# Tuning an antibody Fv against the flagellar protein FlgN

The starting design was an antibody Fv set against FlgN, a flagellar protein from Cytophagales, with its long heavy-chain CDR3 and its light-chain loops resting on a largely helical surface. All structures and outcomes here were computed, and none was measured.

Target sequence: MQPRPLPALQQLQQLHDQLLGLSAYLAADQQVMLRLCREAPAELTRLAGLGLTEGWRRQVRASQELLELACREAAQPQPQWQLVLSALKGALYPWAHLPPPRREPFNPVGPHF

Starting design: VH: QVQLVQSGAEVKKPGSSVKVSCKASGGSLSDYSISWVRQAPGQGLEWMGWIIPSDEEKNYAQKFQGRVIITADESSNTAYMELNSLKSEDTAVYYCAKFPFGFFYFSDDLDEEYFIIWGQGTMVTVSS VL: DIVLTQTPLSLPVSLGDQASISCRSSQSLLEYKPLIQFHWYLQKPGQSPKLLIYKVDNRASGVPDRFSGSGSGTDFTLKISRVEAEDLGVYFCSQDLIFERITFGAGTKLELK

The two are predicted to dock like this:
């Protein structure tokens, strides 16, 4: 049985996939990073409402912090785009690279987690 | 406990290539970032690049761009570093190192399963 | 690029001495926490480096409490309250810019005088 995807988690994973292979030096890729700064916050907020374990709550907060950093840096007159890219990866990659299943309280990533 | 076991020492001539392997046991490579770091005799540590095997995403230090190829094979749980156009200055011990990545790494705590672990090192000697 | 400057490069000690090693970063880590993370390694003769202190002040598993890390911003310190023979070797600081690069200090050799 494949795990049933949670909408916010599935969306975060799709946003992560858009980071793969991006260059901080290409204007088109910078536009992708700006779009991710716009779209990811709502999905993290939805996920925060589902995280019941302390580990999951800590990771949501860490991702939100990194996303805020990315978006603040992207808004500068001369952004350090490598830092924007790195912060976006840090915010999104955990949701594509989930830990193995555990015997924990409710876990929003489905029965194999 | 994850362990990284590297291939054996090699002696190479200038202009040739070397490919060092790094096999993980006790855990899957797909859960980690693997970096390659070298140390010339009596010298410090020099980062060469990393790979995230699950995504095949990689990055190389500018010094090695064009000469280094880092790959991973998830089916054999092994990462590889290939260095081309060898020079005597490339004589060094080459390390692979597993770095925590993904879940929990960016929070305030590390899970003990995600500790930074280094392989035993592979001596590569480049001489005529 | 971030440069880590370690001082001293050689630290002669007697067993039982207190030892202190400094590492200075060319960029402040506070600006981009948790994206930039700071660690200490010990490399004993003939061995690979081993993690000693991670994220500034957390001892790795099995590291005795005579080791402590501290610092913030650009200035970081490793202290050994009483040096033992097993502590001899080369200490490296490192700074991880996650998803981009790792930078190492030049090393500090802790040796008997």
């Amino acid at each position: 049985m494949q795990p049933r995807p949670l909408p916010a988690l599935q969306q975060l994973q799709q946003l992560h996939d858009q980071l793969l292979g991006l260059s901080a030096y290409l204007a088109a890729d910078q536009q992708v990073m700006l779009r991710l700064c716009r779209e990811a916050p709502a999905e993290l907020t939805r996920l925060a409402g589902l995280g019941l374990t302390e580990g999951w709550r800590r990771q949501v907060r860490a991702s939100q912090e990194l996303l805020e950093l990315a978006c603040r840096e992207a808004a500068q007159p001369q952004p350090q785009w490598q830092l924007v890219l790195s912060a976006l990866k840090g915010a999104l990659y955990p949701w594509a690279h989930l830990p193995p299943p555990r015997r924990e309280p409710f876990n929003p990533v489905g029965p194999h987690f | 406990q994850v362990q990284l076991v590297q291939s054996g020492a090699e002696v190479k001539k200038p202009g040739s290539s070397v490919k060092v392997s790094c096999k993980a046991s006790g855990g899957s490579l797909s859960d980690y970032s693997i970096s390659w770091v070298r140390q010339a005799p009596g010298q410090g540590l020099e980062w060469m690049g990393w790979i995230i095997p699950s995504d095949e995403e990689k990055n190389y230090a500018q010094k090695f761009q064009g000469r280094v190829i880092i790959t991973a094979d998830e089916s054999s749980n092994t990462a590889y570093m290939e260095l081309n156009s060898l020079k005597s200055e490339d004589t060094a011990v080459y390390y692979c190192a597993k770095f925590p990545f993904g879940f929990f790494y960016f929070s305030d705590d590390l899970d003990e399963e995600y500790f930074i672990i280094w392989g035993q090192g592979t001596m590569v000697t480049v001489s005529s | 690029d971030i440069v880590l400057t370690q001082t001293p490069l050689s630290l002669p000690v007697s067993l039982g001495d207190q030892a202190s090693i400094s590492c200075r970063s060319s960029q402040s880590l506070l600006e981009y926490k948790p994206l930039i993370q700071f660690h200490w390694y010990l490399q004993k003769p003939g061995q690979s480096p081993k993690l000693l202190i991670y994220k500034v002040d957390n001892r790795a598993s099995g590291v005795p409490d005579r080791f402590s890390g501290s610092g913030s911003g650009t200035d970081f310190t490793l202290k050994i309250s009483r040096v033992e023979a097993e502590d001899l070797g080369v200490y490296f600081c490192s700074q991880d810019l996650i998803f981009e690069r790792i930078t190492f200090g030049a090393g500090t050799k802790l040796e008997l005088k």

The prefixes H: and L: mark the binder's heavy and light chains, each numbered sequentially, and unprefixed residues belong to the target. At the outset, H:Phe103 lay against Trp56, Pro94, Trp95 and their neighbours, while H:Ile52, H:Phe101 and L:Phe99 gathered around Tyr93. L:Leu35 covered Leu66 and Leu69, and H:Glu57 formed a salt bridge with Lys89.

1. The substitution L:F99D gave a predicted loss. In CDR-L3, the phenylalanine had rested on Lys89, Gly90 and Tyr93, and with aspartate the complex could not be placed reliably. A short, charged side chain probably makes a poor cover for that surface, even with a lysine nearby.

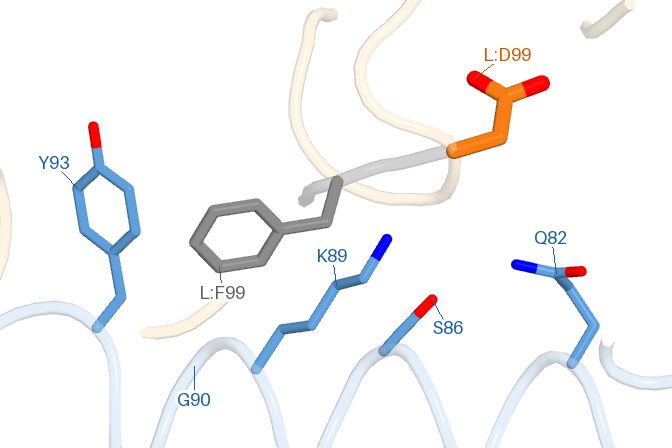
L:F99D near Gln82, Ser86, Lys89, Gly90 and Tyr93, with the old side chain in gray, the new one in orange and target residues in blue. In every panel, a dashed line is a polar contact in that particular model; only those that persist from model to model count as bonds in the text.

2. With H:F101I, predicted affinity was higher, and the variant became the running best. This CDR-H3 position touched Tyr93 both before and after, while L:Glu100 lost its hydrogen bond to Gln82. A smaller, branched hydrophobe may fit more comfortably beside the tyrosine, though the contacts do not explain the gain.

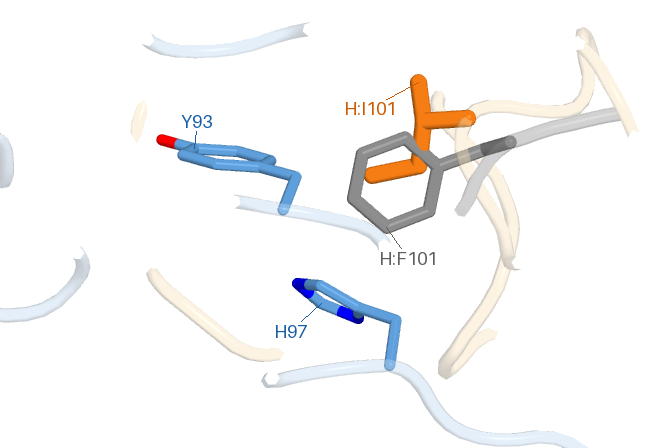
H:F101I with Tyr93 and His97.

3. L:E100Q brought a predicted gain and was carried forward. Glutamine packed against Gln82 from CDR-L3, as glutamate had, but the binder adopted a different pose. Removing a charge beside a neutral partner may have helped, although that effect cannot be separated from the rearrangement.

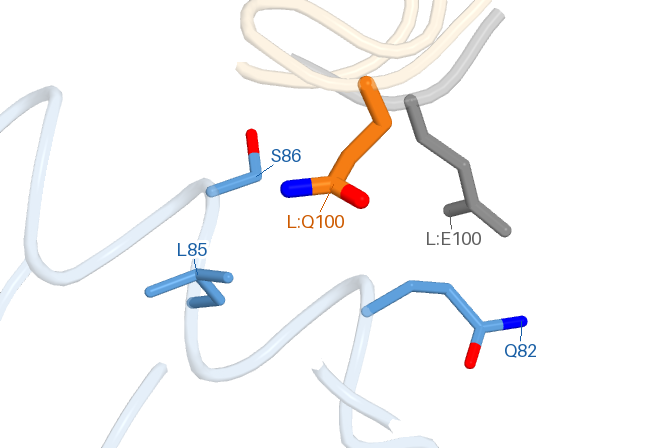
L:E100Q with Gln82, Leu85 and Ser86.

4. Predicted binding was far weaker with H:F104D. In the running best, this CDR-H3 ring lay among Tyr93, Pro94, His97, Pro100 and Pro101, whereas aspartate made no lasting contact. The pose shifted, and H:Glu57 lost hold of Leu20 and Gly21. A patch so rich in rings probably needs a broad, nonpolar partner.

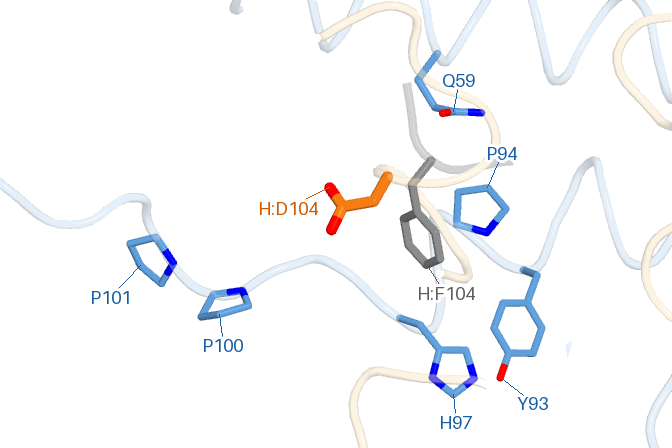
H:F104D with Gln59, Tyr93, Pro94, His97, Pro100 and Pro101.

5. H:I117L was inferior to the running best by the score. Isoleucine at the base of CDR-H3 had touched Asn107, and leucine kept no stable contact with the target. The two are equally large, so the position of the branch may matter here.

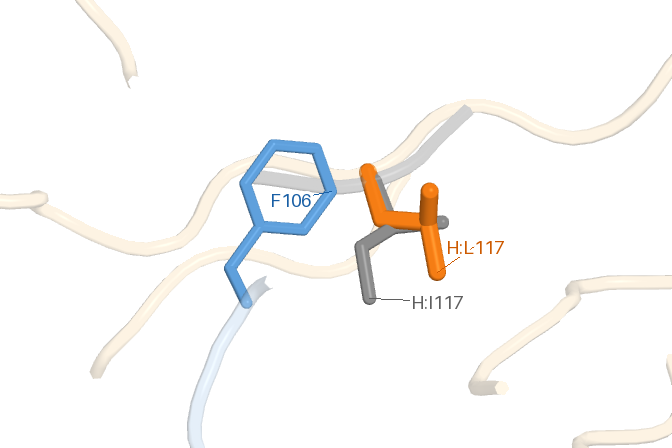
H:I117L near the target's Phe106, with the old binder laid onto the new pose.

6. Predicted affinity was lower after H:D55S. The CDR-H2 aspartate had packed against Leu20 and hydrogen-bonded to His97, but serine only grazed the histidine. H:Glu57 also lost its bond to the Gly21 backbone. Serine probably lacks the reach and the strong acceptor that a carboxylate offers.

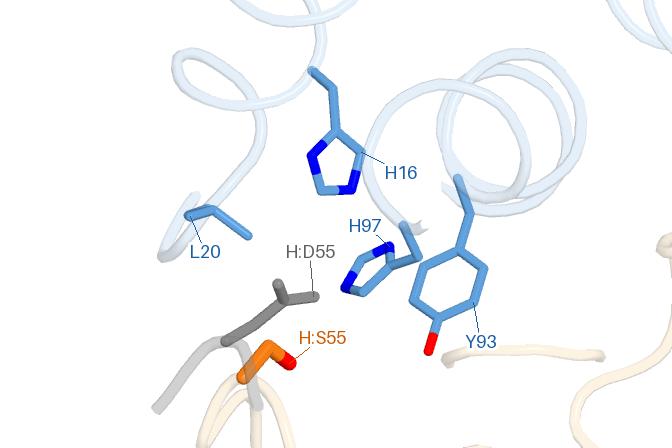
H:D55S with His16, Leu20, Tyr93 and His97.

7. H:E57D produced a large predicted gain and became the running best. Aspartate kept everything glutamate had done in CDR-H2: packing against Leu20, a hydrogen bond to the Gly21 backbone and the Lys89 salt bridge. Elsewhere, L:Gln100 gained contact with Leu85 and Ser86, and L:Arg101 formed a hydrogen bond to Gln82. Holding the same charge on a shorter side chain may have let the light chain settle closer.

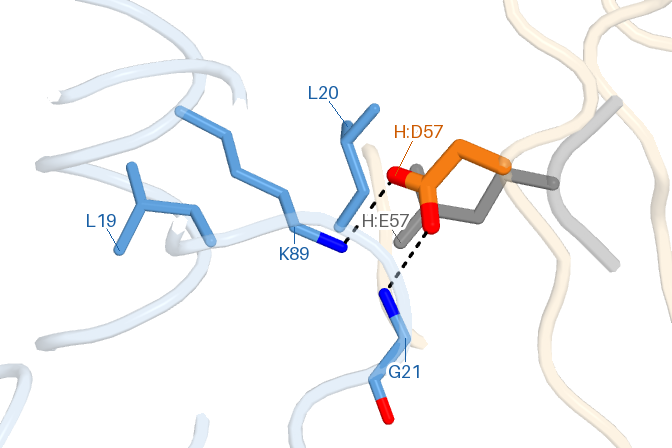
H:E57D with Leu19, Leu20, Gly21 and Lys89.

8. This round tried H:F104D on the updated running best, and the result was a large predicted loss. Aspartate again gave up the ring's contacts around Tyr93 and the prolines. As the pose moved, H:Phe103 lost its backbone bond to Gln59 and its packing on Leu66 and Gly90, suggesting that H:Phe104 helps seat its neighbour too.

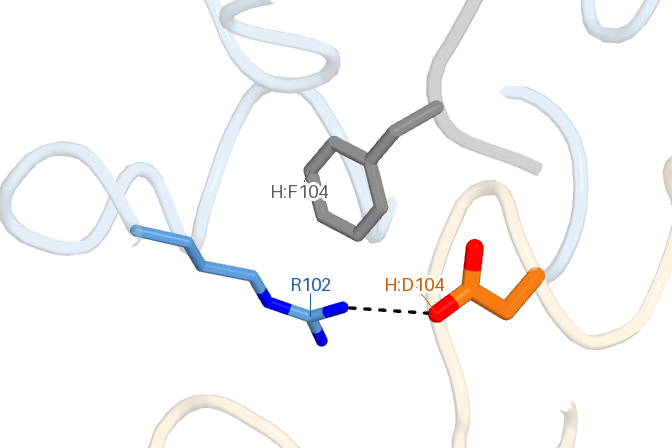
H:F104D near Arg102, with the old binder laid onto the new pose.

9. H:F106D made predicted binding much weaker. This CDR-H3 phenylalanine had nestled among Trp56, Gln59, Pro94, Trp95, Leu98 and Pro100, with its backbone bonded to Arg58 and Gln59. Aspartate touched only Arg58, and in the shifted pose H:Phe104 left Tyr93 and His97. A carboxylate is probably ill suited to such a hydrophobic pocket.

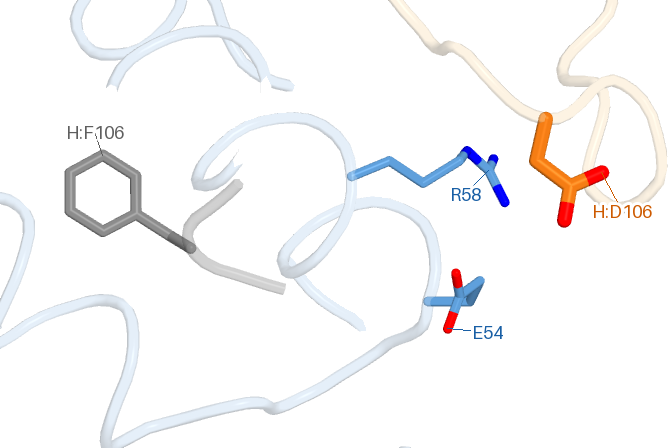
H:F106D near Glu54 and Arg58, with the old binder laid onto the new pose.

10. By the score, L:I98N was far inferior. The CDR-L3 isoleucine had bonded to Ser86 through its backbone, and the variant yielded no dependable pose. Asparagine has the same backbone groups, so that contact alone does not explain the result. The isoleucine side chain may help shape the loop.

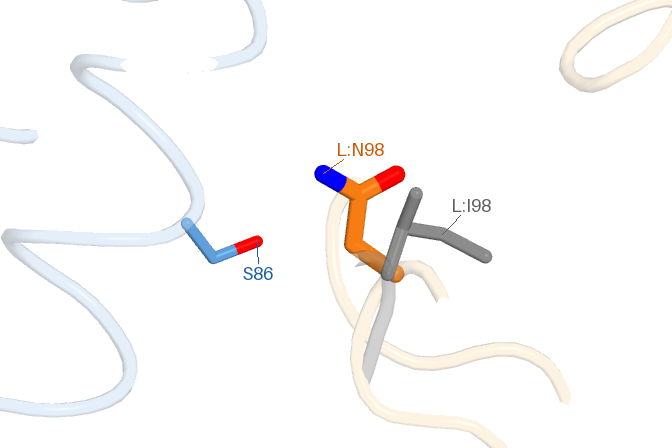
L:I98N near Ser86, with the variant laid onto the earlier design's pose.

11. H:Y105F led to a large predicted loss. The CDR-H3 tyrosine had packed against Arg58, Gln59 and Ala62, with backbone bonds to the first two. Phenylalanine kept those bonds but lost the packing on Arg58, the pose shifted, and the salt bridge from H:Asp108 to Arg58 disappeared. The hydroxyl may help position the loop beside this polar stretch of helix.

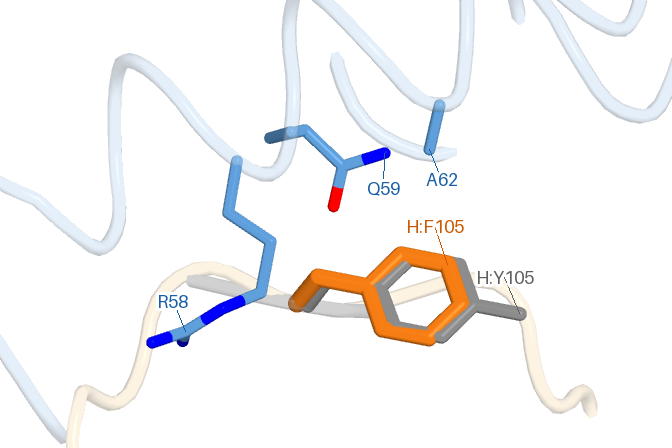
H:Y105F with Arg58, Gln59 and Ala62.

12. Predicted affinity was far lower with H:Y105W. Tryptophan only brushed Gln59 and lost both of the tyrosine's backbone bonds. The displaced binder picked up some contacts, including a hydrogen bond from H:Asp57 to Tyr93, but H:Asp55 let go of His97. The larger ring may not fit against the helix.

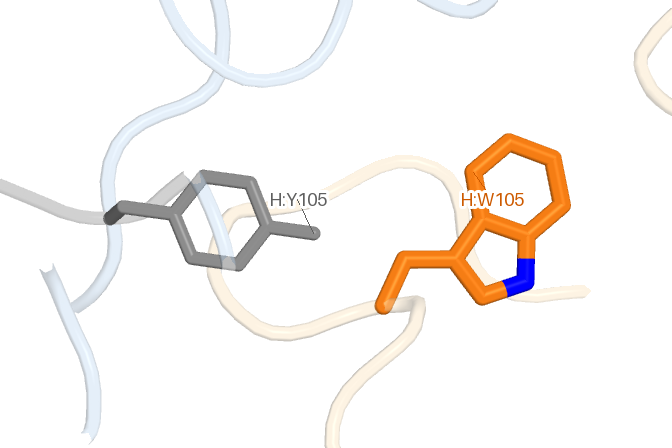
H:Y105W, with the old binder laid onto the new pose and no target residue close enough to draw.

13. With L:I98Y, predicted binding was much weaker. Tyrosine reached Leu66, but the backbone bond to Ser86 was gone. The pose shifted, and H:Phe103 lost its own contact with Leu66 and its bond to Gln59. Together with the asparagine result, this suggests that the loop depends on a compact hydrophobe here.

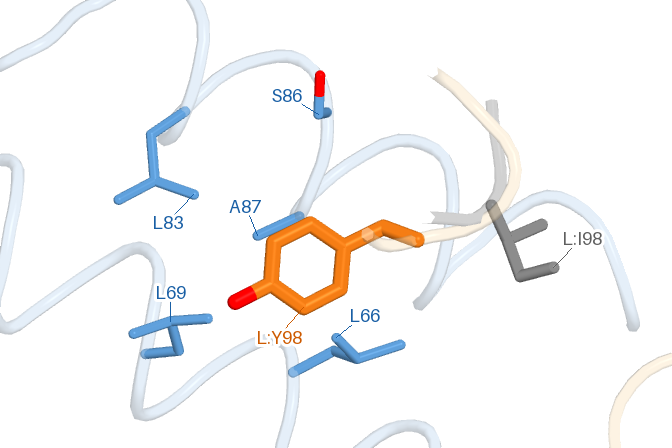
L:I98Y near Leu66, Leu69, Leu83, Ser86 and Ala87, with the old binder laid onto the new pose.

14. H:F115S came out as a predicted loss. The CDR-H3 ring had leaned on the target's Phe106, and serine found no consistent partner. The pose moved, and H:Ser107 lost its backbone bond to Arg58. A small polar group probably cannot replace contact between two aromatic rings.

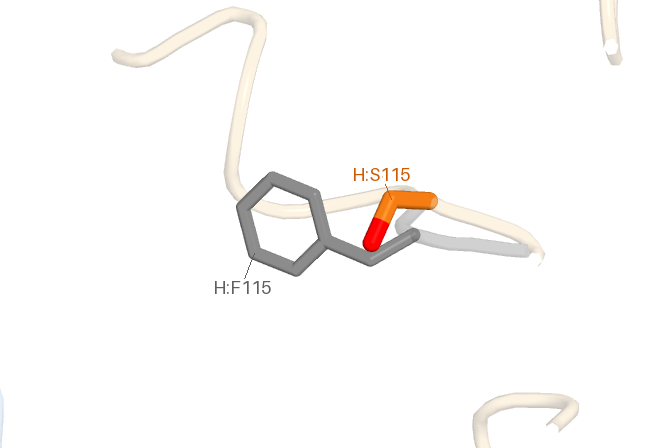
H:F115S, with the old binder laid onto the new pose and no target residue near enough to show.

15. The H:F103W variant was inferior by the score. Phenylalanine had packed against Leu66, Gly90 and Pro94 and made a backbone bond to Gln59, none of which tryptophan maintained. In the shifted pose, H:Tyr105 also lost its hold on Arg58. The extra bulk probably crowded the space between the helices.

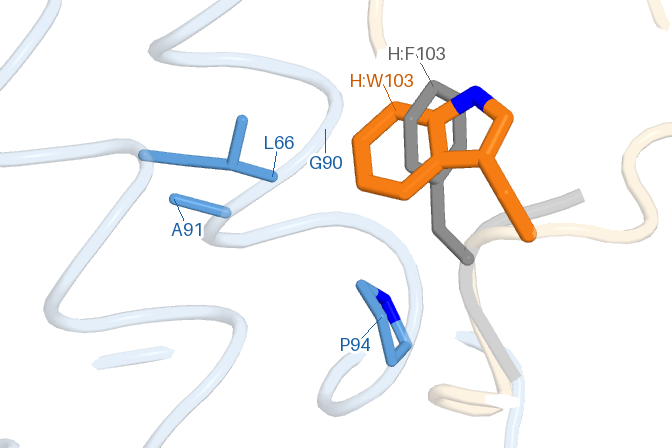
H:F103W with Leu66, Gly90, Ala91 and Pro94.

16. Predicted affinity was lower with H:Y105N. Asparagine preserved the backbone bonds and packing at Arg58 and Gln59 but missed Ala62. The pose shifted, and L:Leu97 and L:Gln100 lost contact with Ser86. This cost less than phenylalanine or tryptophan had, hinting that staying against Arg58 matters more than having a ring.

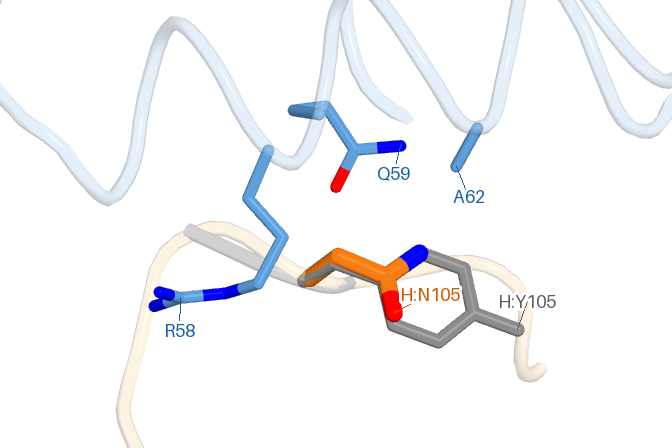
H:Y105N with Arg58, Gln59 and Ala62.

17. H:F103V left predicted binding about the same, and the running best stayed as it was. Valine kept the backbone bond to Gln59 and the contact with Pro94, trading Leu66 and Gly90 for Tyr93. L:Ser61 also gained contact with the target's Phe106. The position seems to accept a smaller hydrophobe more readily than a larger one.

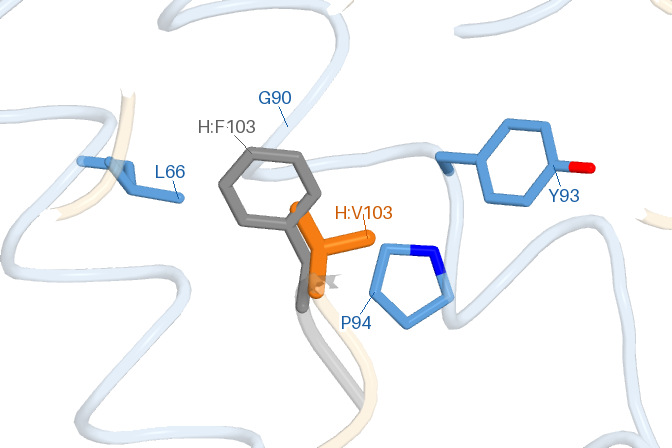
H:F103V with Leu66, Gly90, Tyr93 and Pro94.

The best design overall came from round 7 and carried H:F101I, L:E100Q and H:E57D. It was far superior to the start by the score, and its interface was predicted with confidence.

Final design: VH: QVQLVQSGAEVKKPGSSVKVSCKASGGSLSDYSISWVRQAPGQGLEWMGWIIPSDEDKNYAQKFQGRVIITADESSNTAYMELNSLKSEDTAVYYCAKFPIGFFYFSDDLDEEYFIIWGQGTMVTVSS VL: DIVLTQTPLSLPVSLGDQASISCRSSQSLLEYKPLIQFHWYLQKPGQSPKLLIYKVDNRASGVPDRFSGSGSGTDFTLKISRVEAEDLGVYFCSQDLIFQRITFGAGTKLELK

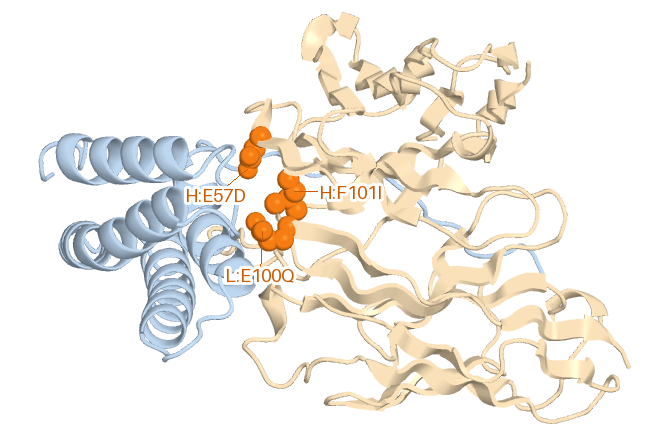
The final complex, with the target in pale blue, the binder in pale orange and side chains that differ from the start as orange spheres.

Against FlgN, the predictions favor an interface built on an aromatic run in CDR-H3. H:Phe104 covers the patch around Tyr93 and His97, H:Phe106 fills the pocket by Trp56 and Trp95, and H:Tyr105 lies along Arg58 and Gln59, where it outperformed every replacement tried. H:101 did better with isoleucine than phenylalanine, H:103 accepted phenylalanine or valine, and H:Phe115 and H:Ile117 were best kept.

Around that core, the predictions favor aspartate at H:55 for His97 and at H:57 for Gly21 and Lys89. In CDR-L3, they favor isoleucine at L:98, phenylalanine at L:99 and neutral glutamine at L:100. They argue against aspartate in place of the rings at H:104, H:106 or L:99, against extra bulk at H:103, H:105 or L:98, and against changes that disturb the backbone hydrogen bonds to Arg58, Gln59 and Ser86.